Scientist: The target is an HTH TetR-type domain-containing protein: MYVRTKPSPSGGGGSPSPRRSTQAERRARTRNALLESAARGLSRYGYSNLVLEQVAREAGYTRGALYHQFKDKQELALAALQWVLDTWEQEVGRQVEQESDPVAALLTLARAHTVFCRRDIARVAMALRLEFSGQDHPIAHEVEKGYQALTDTCAGFVEAGREAGSIPDGPAARDVALAYVGAVEGTSIALAGHVAQDAALVAAAAAGALGLDPCVTHPSHAAAPKETHS

The starting binder is a nanobody: EVQLVESGGGVVQPGGSLRLSCAASGFTVNDSMMSWVRQAPGKGPEWVSWIFSNSNMTFYADSVKGRFTISRDNSKNTLYLQMNSLRPEDTALYYCATDWRIFGEFRSSSQGTLVTVSS

The predicted pose of the binder on its target:
Amino acid sequence: MYVRTKPSPSGGGGSPSPRRSTQAERRARTRNALLESAARGLSRYGYSNLVLEQVAREAGYTRGALYHQFKDKQELALAALQWVLDTWEQEVGRQVEQESDPVAALLTLARAHTVFCRRDIARVAMALRLEFSGQDHPIAHEVEKGYQALTDTCAGFVEAGREAGSIPDGPAARDVALAYVGAVEGTSIALAGHVAQDAALVAAAAAGALGLDPCVTHPSHAAAPKETHS
Amino acid sequence: EVQLVESGGGVVQPGGSLRLSCAASGFTVNDSMMSWVRQAPGKGPEWVSWIFSNSNMTFYADSVKGRFTISRDNSKNTLYLQMNSLRPEDTALYYCATDWRIFGEFRSSSQGTLVTVSS
Repeated sequence: MYVRTKPSPSGGGGSPSPRRSTQAERRARTRNALLESAARGLSRYGYSNLVLEQVAREAGYTRGALYHQFKDKQELALAALQWVLDTWEQEVGRQVEQESDPVAALLTLARAHTVFCRRDIARVAMALRLEFSGQDHPIAHEVEKGYQALTDTCAGFVEAGREAGSIPDGPAARDVALAYVGAVEGTSIALAGHVAQDAALVAAAAAGALGLDPCVTHPSHAAAPKETHS
Repeated sequence: EVQLVESGGGVVQPGGSLRLSCAASGFTVNDSMMSWVRQAPGKGPEWVSWIFSNSNMTFYADSVKGRFTISRDNSKNTLYLQMNSLRPEDTALYYCATDWRIFGEFRSSSQGTLVTVSS
């Protein structure tokens, strides 16, 4: 099971009234705007075709402002990846962590991930994975760490579901988790934002990978029993 | 403000037992997925156990199954880890965390309490 530790002080951000921004706060706002723009560019064009001047302009800044924050395209891409993973945690991870059992956690992950995939920033990890696959490269390492962490967490949920009796016994939990992650990611890419029932259909695919009945599929496609000649 | 304060670490002989506590303030421990994490000297963090929100559903790393038990007492807003049949390889800094995250850093975690298992 993969867990990152870097204890952060709990940082309450709010002041009752606005105050003048410090230089550090202005730099942080600029940085986040650039990272969101980079995430859109990476999702749409991939790493090789990312144009840093376009990233800056679409964020409302100059190329000089971008280079003030980021040394090169590689640093920008790694920061954008982290920014997207943090965003995913806020929009998907927080819903998963509130579930009371492992099946609910896995199905909520599938649905919420699909909703996340409707956004134009959601394909950063996949784009980087495809482009850097098989390379000994810092981007490849960071992308694979993310997929590893997701797979390990999902394998833990599969094991917990098996102990509870809510997920059937079968192949190794990690193999089921790999199939589950593949099903969720592949069907989310195909369906998110393209059909009205996108999240429900992705959850049905996820349920299938877990060995569960997909309860959100066709209203009545129960096949009649086929008689055979004995 | 969210605070997590752990206690109960110490030195114990192999085969001994310890109970760790993690008192929470600023949130209700039952409303969040909670976990225990350990970090042995010179190693990366190792997830030990978690307990689901609003549930008694628990999960354990294979290395501690049958020996460790996670629980919570909602009346004291406290998470526990009962550690039995301790082994030298259980020696680590143990801490609790809330707001379980798949990627990146925990939103809140305690500072940690050292558990040393040696003769």

With each chain numbered sequentially, not by an antibody scheme, how does it sit?

Colleague: All structures and binding outcomes here come from computation, not measurement. The nanobody lies across target helices and a connecting loop. Its I102 and F103 rest against target W88 and L150, its M33 and W100 meet target E97, and its F52, S53 and S55 follow the target from Q98 to P102. Each mutant is compared with the reference, the best design so far.

Scientist: What happens with F103R and R107G?

Colleague: Binder F103 touches target L85, W88, E89, G146, A149 and L150, while binder R107 lies against the like-charged target R94. The predicted effect is negative, so neither is kept. The mutant cannot be placed reliably. Putting a charge into a largely hydrophobic patch may be responsible, though the substitutions are not separated.

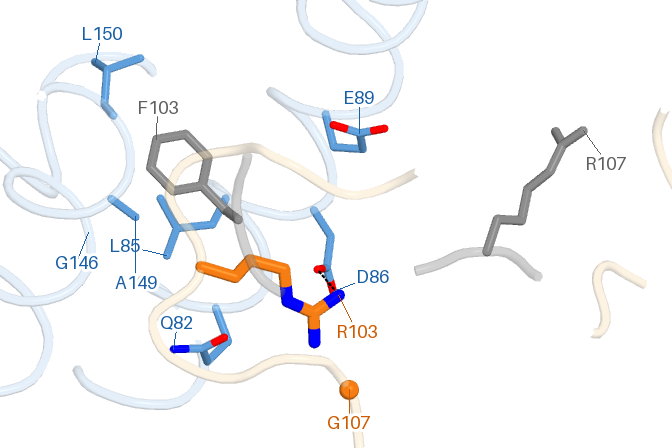
F103R and R107G, with old side chains gray, new ones orange and target residues, including L85, E89 and L150, blue. The close-ups each come from a single predicted structure, whose polar contacts are dashed; the text counts only contacts that most of the models share.

Scientist: And M33N?

Colleague: Binder M33 contacts target E97 and F157, with a backbone-to-backbone hydrogen bond to E97. Predicted binding is reduced, and methionine stays. The new arrangement is uncertain, but short, polar asparagine is plausibly a poor partner for the F157 ring.

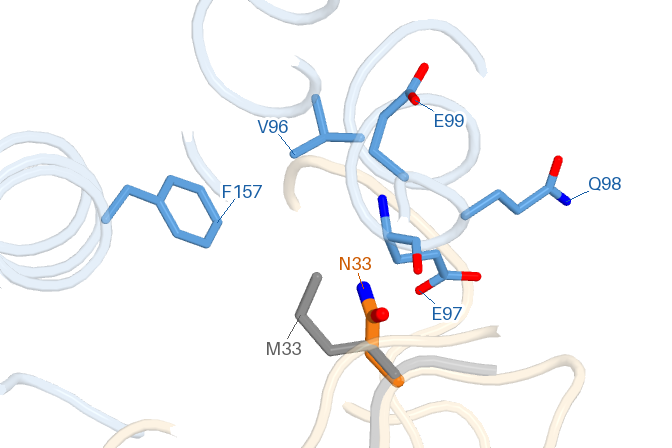
M33N, overlaid on the earlier design's pose, with target V96, E97 and F157.

Scientist: What about F52M with S53R?

Colleague: Binder F52 rests on target S100, D101, P102 and F157, and binder S53 hydrogen-bonds to the backbone of target Q98 and E99. The modelled interface improves, making this the reference. In a shifted pose, M52 lines the target from E99 to P102 and R53 keeps the Q98 bond. Binder F59 gains target F157 and binder W100 gains target V96, while M33 loses its E97 bond and F157 contact. Flexible methionine may follow the loop better, but either substitution could account for the gain.

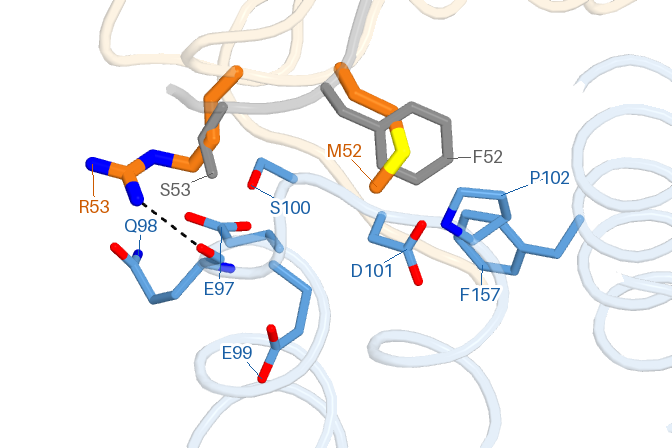
F52M and S53R beside target E97 through P102 and F157.

Scientist: How do S55L and R101I fare?

Colleague: Binder S55 hydrogen-bonds to the backbone of target S100. Binder R101 forms a salt bridge with target D86 and touches E89. There is a large predicted loss, and the reference stands. No dependable pose emerges. Neither hydrophobic side chain can make those polar interactions, so either could contribute.

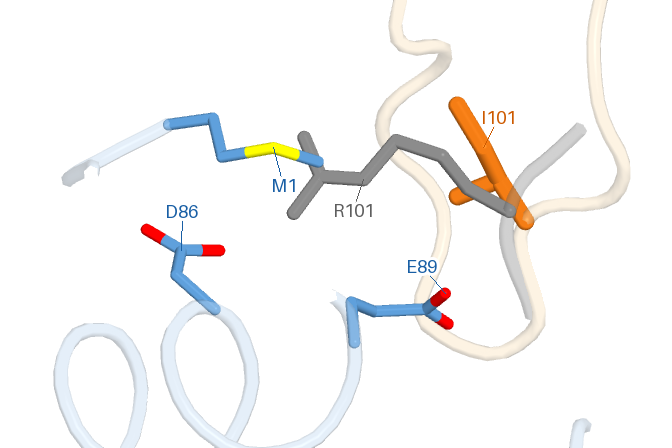
R101I with target M1, D86 and E89.

Scientist: What does M57L do?

Colleague: Binder M57 sits against target P102 and A164. The substitution is predicted to strengthen binding and is carried forward. Leucine touches the same residues, while binder S55 loses its hold on target S100 and M52 leaves target E99. A less flexible side chain may cost less to fix in place, but the contacts do not explain the gain.

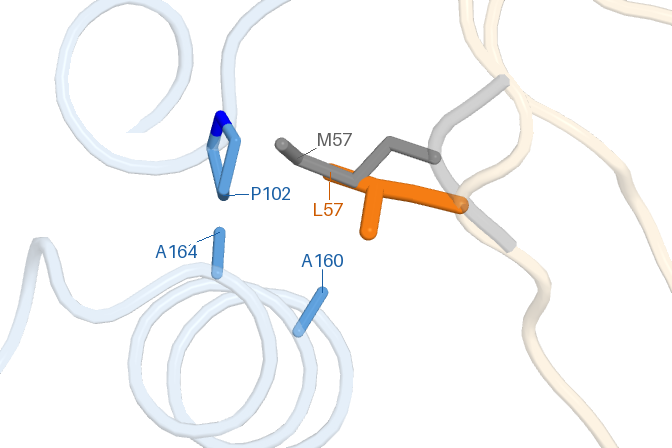
M57L with target P102, A160 and A164.

Scientist: And D99E?

Colleague: Binder D99 has no persistent partner on the target. Predicted binding is essentially unchanged, so aspartate stays. Glutamate finds no partner either, and binder W50 trades target T153 for F157. Lengthening an unengaged acidic side chain probably matters little.

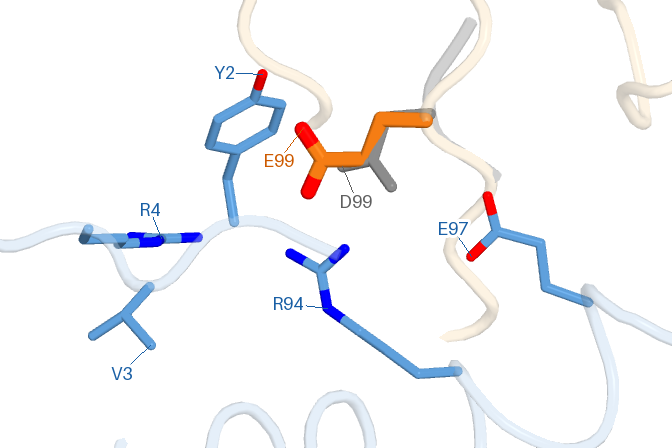
D99E with target R4, R94 and E97.

Scientist: What comes of R53A with R101L?

Colleague: Binder R53 bonds to the target's Q98 backbone and lies along Q98 to S100, while binder R101 pairs with target D86. The modelled interface deteriorates sharply, and both substitutions are dropped. The pose moves, A53 only grazes the target, and L101 keeps the E89 contact without the salt bridge. Both mutants replacing R101 fare badly, suggesting its charge matters, although each carries another substitution.

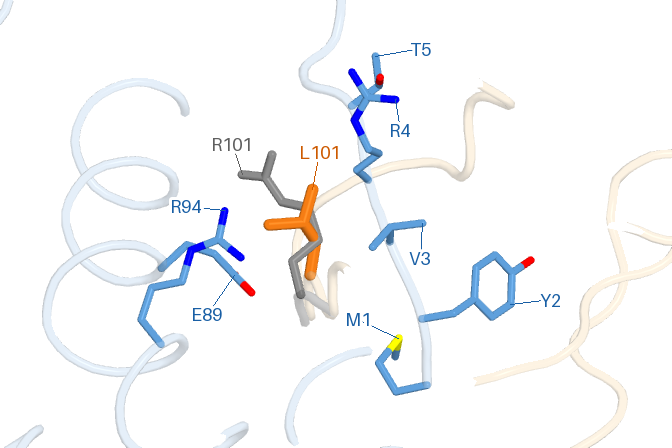
R101L with target M1 through T5, E89 and R94.

Scientist: How about W50Y?

Colleague: Binder W50 leans on target T153. The predicted effect is strongly negative, so tryptophan is retained. Where this mutant sits is unclear. The larger ring may fill space or support neighboring binder loops, since the T153 contact hardly explains so large a loss.

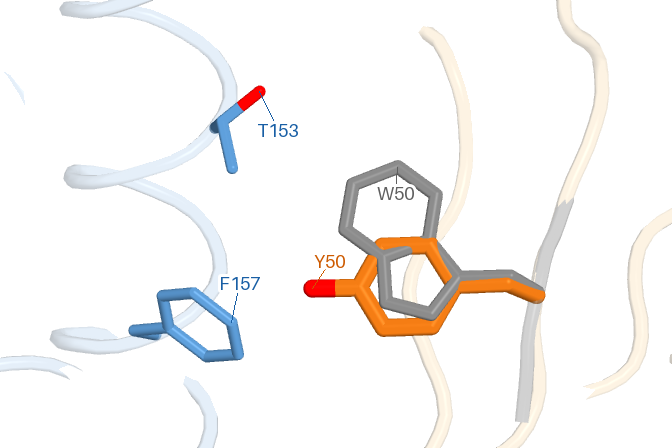
W50Y, overlaid on the earlier design's pose, with target T153 and F157.

Scientist: What follows from L57S and W100F?

Colleague: Binder L57 touches target P102 and A164, and binder W100 sits among target V96, E97, T153 and F157. This is a predicted gain, and both enter the reference. As the pose adjusts, F100 keeps those neighbors and adds a backbone hydrogen bond to E97, while S57 retains only P102. Binder M33 regains target F157, and S55 bonds to target S100 again. The smaller ring may seat more comfortably, though the credit belongs to the pair.

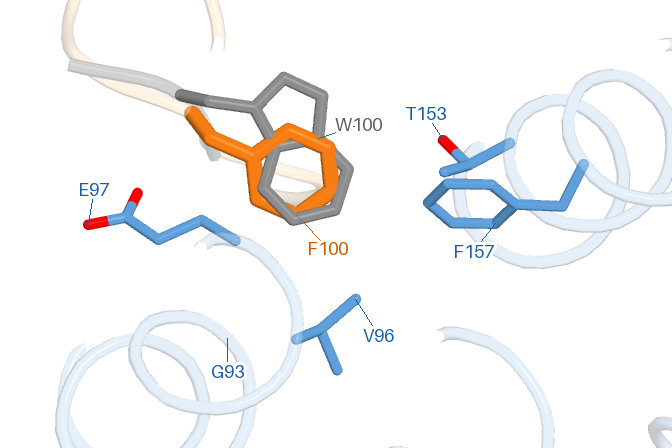
W100F among target V96, E97, T153 and F157.

Scientist: And T58L with F103W?

Colleague: Binder T58 just brushes target A160 and E163, while F103 occupies the target patch around L85, W88 and L150. The predicted effect is about neutral, leaving the reference in place. L58 stays peripheral, and W103 reaches target A125 and Y147. However, the binder shifts, and its F100 loses the V96 contact and E97 bond. The patch seems to accept a larger aromatic, with gains offset elsewhere.

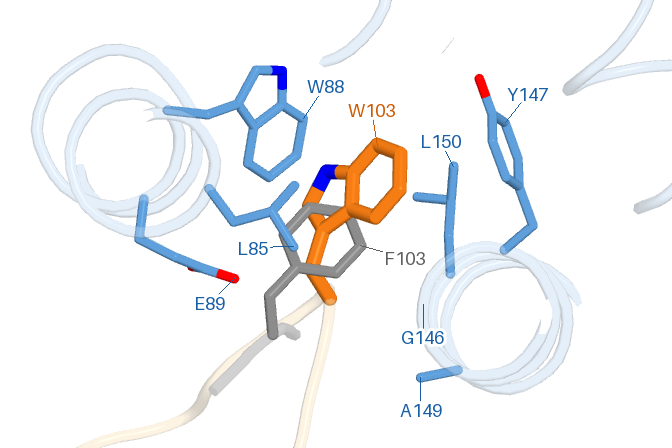
F103W with target L85, W88, Y147 and L150.

Scientist: What about F100I and I102L?

Colleague: Binder F100 contacts target V96, E97, T153 and F157, and binder I102 contacts target W88, A149, L150 and T153. Predicted binding is greatly reduced, so neither is adopted. In the altered pose, I100 holds only E97. L102 loses A149 but adds a backbone hydrogen bond with L150. Lost aromatic packing at binder position 100 is the likelier cause, though it is not isolated.

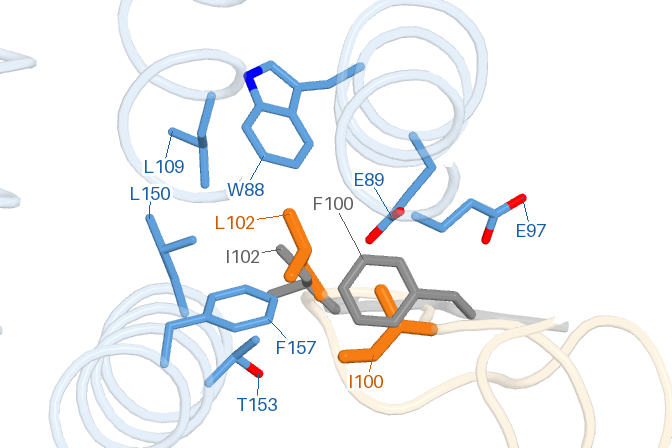
I102L and F100I with target W88, E97, L150, T153 and F157.

Scientist: How does S57I with F100G turn out?

Colleague: Binder S57 touches target P102, and the F100 ring spans target V96, E97, T153 and F157. The pair is predicted to weaken binding substantially and is set aside. The pose changes and I57 still meets P102, but G100 keeps only the backbone bond to E97. As with I100, that bond apparently cannot make up for the missing ring.

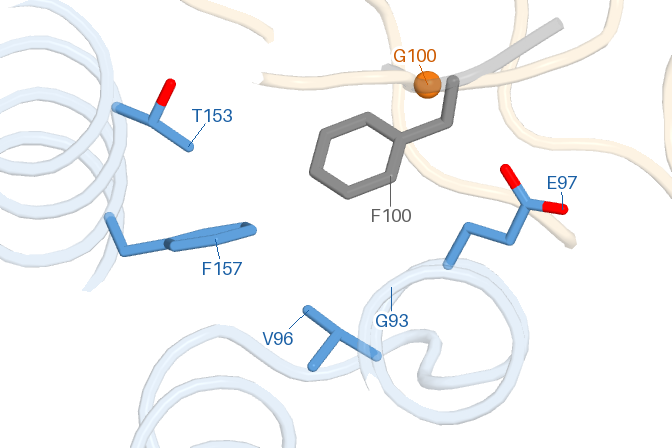
F100G with target V96, E97, T153 and F157.

Scientist: What does S55E do alone?

Colleague: Binder S55 nestles against target S100, bonding to its backbone. The result is a predicted loss, so serine remains. Glutamate makes no lasting contact, and the binder moves, its N54 bonding to S100 instead while F59 leaves target F157. A longer, negative side chain may be unwelcome near target E99 and D101. The lost serine bond is probably not the whole reason, since M57L loses it too.

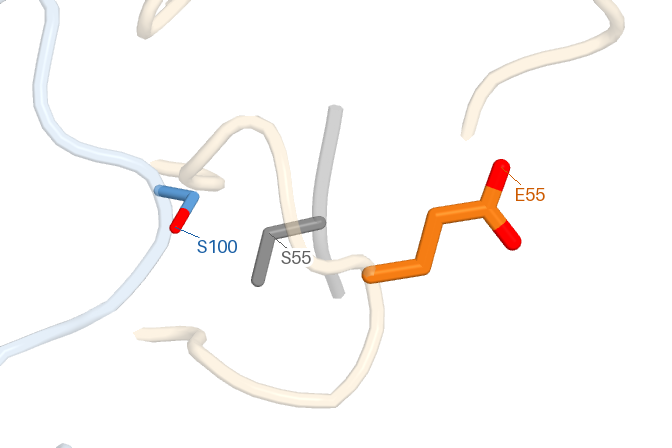
S55E beside target S100.

Scientist: And S55G with F103L?

Colleague: Binder S55 holds target S100, while binder F103 lies against target L85, W88, E89, G146 and L150. The modelled interface deteriorates, and the reference holds. G55 has no stable contact, and L103 keeps its backbone bond to E89 but stops packing against that residue. With the pose shifted, binder F100 also loses target V96. Smaller side chains may loosen the fit at either site.

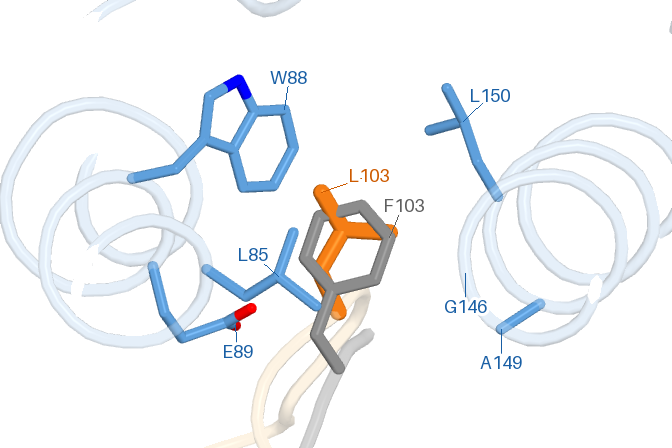
F103L with target L85, W88, E89 and L150.

Scientist: What happens with S55P and S57N?

Colleague: These binder serines meet target S100 and P102, respectively. The predicted effect is negative, so both serines stay. In the rearranged complex, P55 is disengaged, while N57 takes over bonding to the S100 backbone and touches target D101 and P102. Proline lacks a hydroxyl and restricts the backbone, which may outweigh whatever asparagine adds.

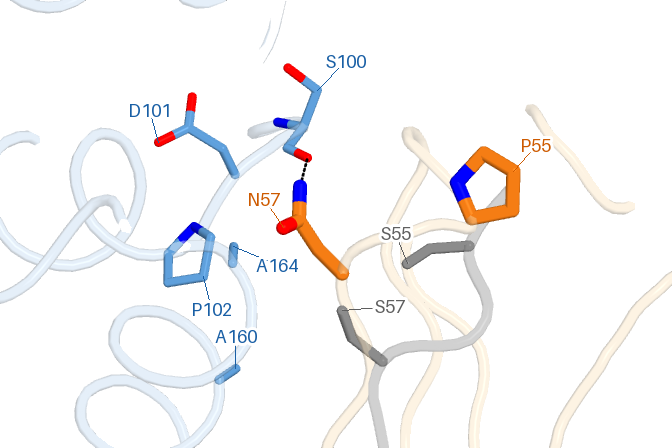
S57N and S55P with target S100, D101 and P102.

Scientist: Which design is best overall?

Colleague: The one carrying F52M, S53R, M57S (by way of leucine) and W100F. Its predicted binding is greatly improved over the start, and its interface is modelled with confidence.

Its sequence is: EVQLVESGGGVVQPGGSLRLSCAASGFTVNDSMMSWVRQAPGKGPEWVSWIMRNSNSTFYADSVKGRFTISRDNSKNTLYLQMNSLRPEDTALYYCATDFRIFGEFRSSSQGTLVTVSS

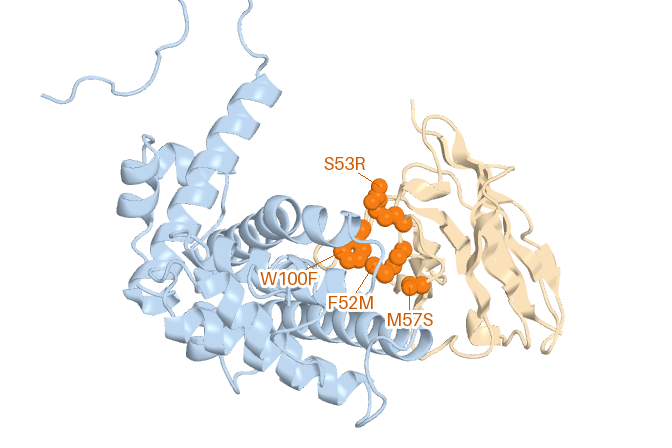
The whole final complex, target pale blue and binder pale orange, with side chains that differ from the start as orange spheres.

Scientist: So what does this target want from a binder?

Colleague: The predictions favor hydrophobic packing on the helices, flanked by polar contacts. Phenylalanine suits binder position 100, against target V96, T153 and F157. Isoleucine at binder 102 and an aromatic at 103 cover the target's W88 and L150 patch, both making backbone bonds to E89. Arginine at binder 101 complements target D86, and binder W50 and M33 are preferred to tyrosine and asparagine, respectively.

Along the target loop, the favored binder combination is flexible M52, R53 bonding to target Q98, and small, polar serines at 55 and 57, although 57 accepts some variety. Binder positions 58 and 99 appear less sensitive.

The predictions argue against removing the binder's ring at 100, placing arginine or leucine at 103, making 101 hydrophobic, or replacing S55, especially on the direct evidence for glutamate. Most of these warnings rest on paired substitutions, so they are less certain than those against S55E, M33N and W50Y.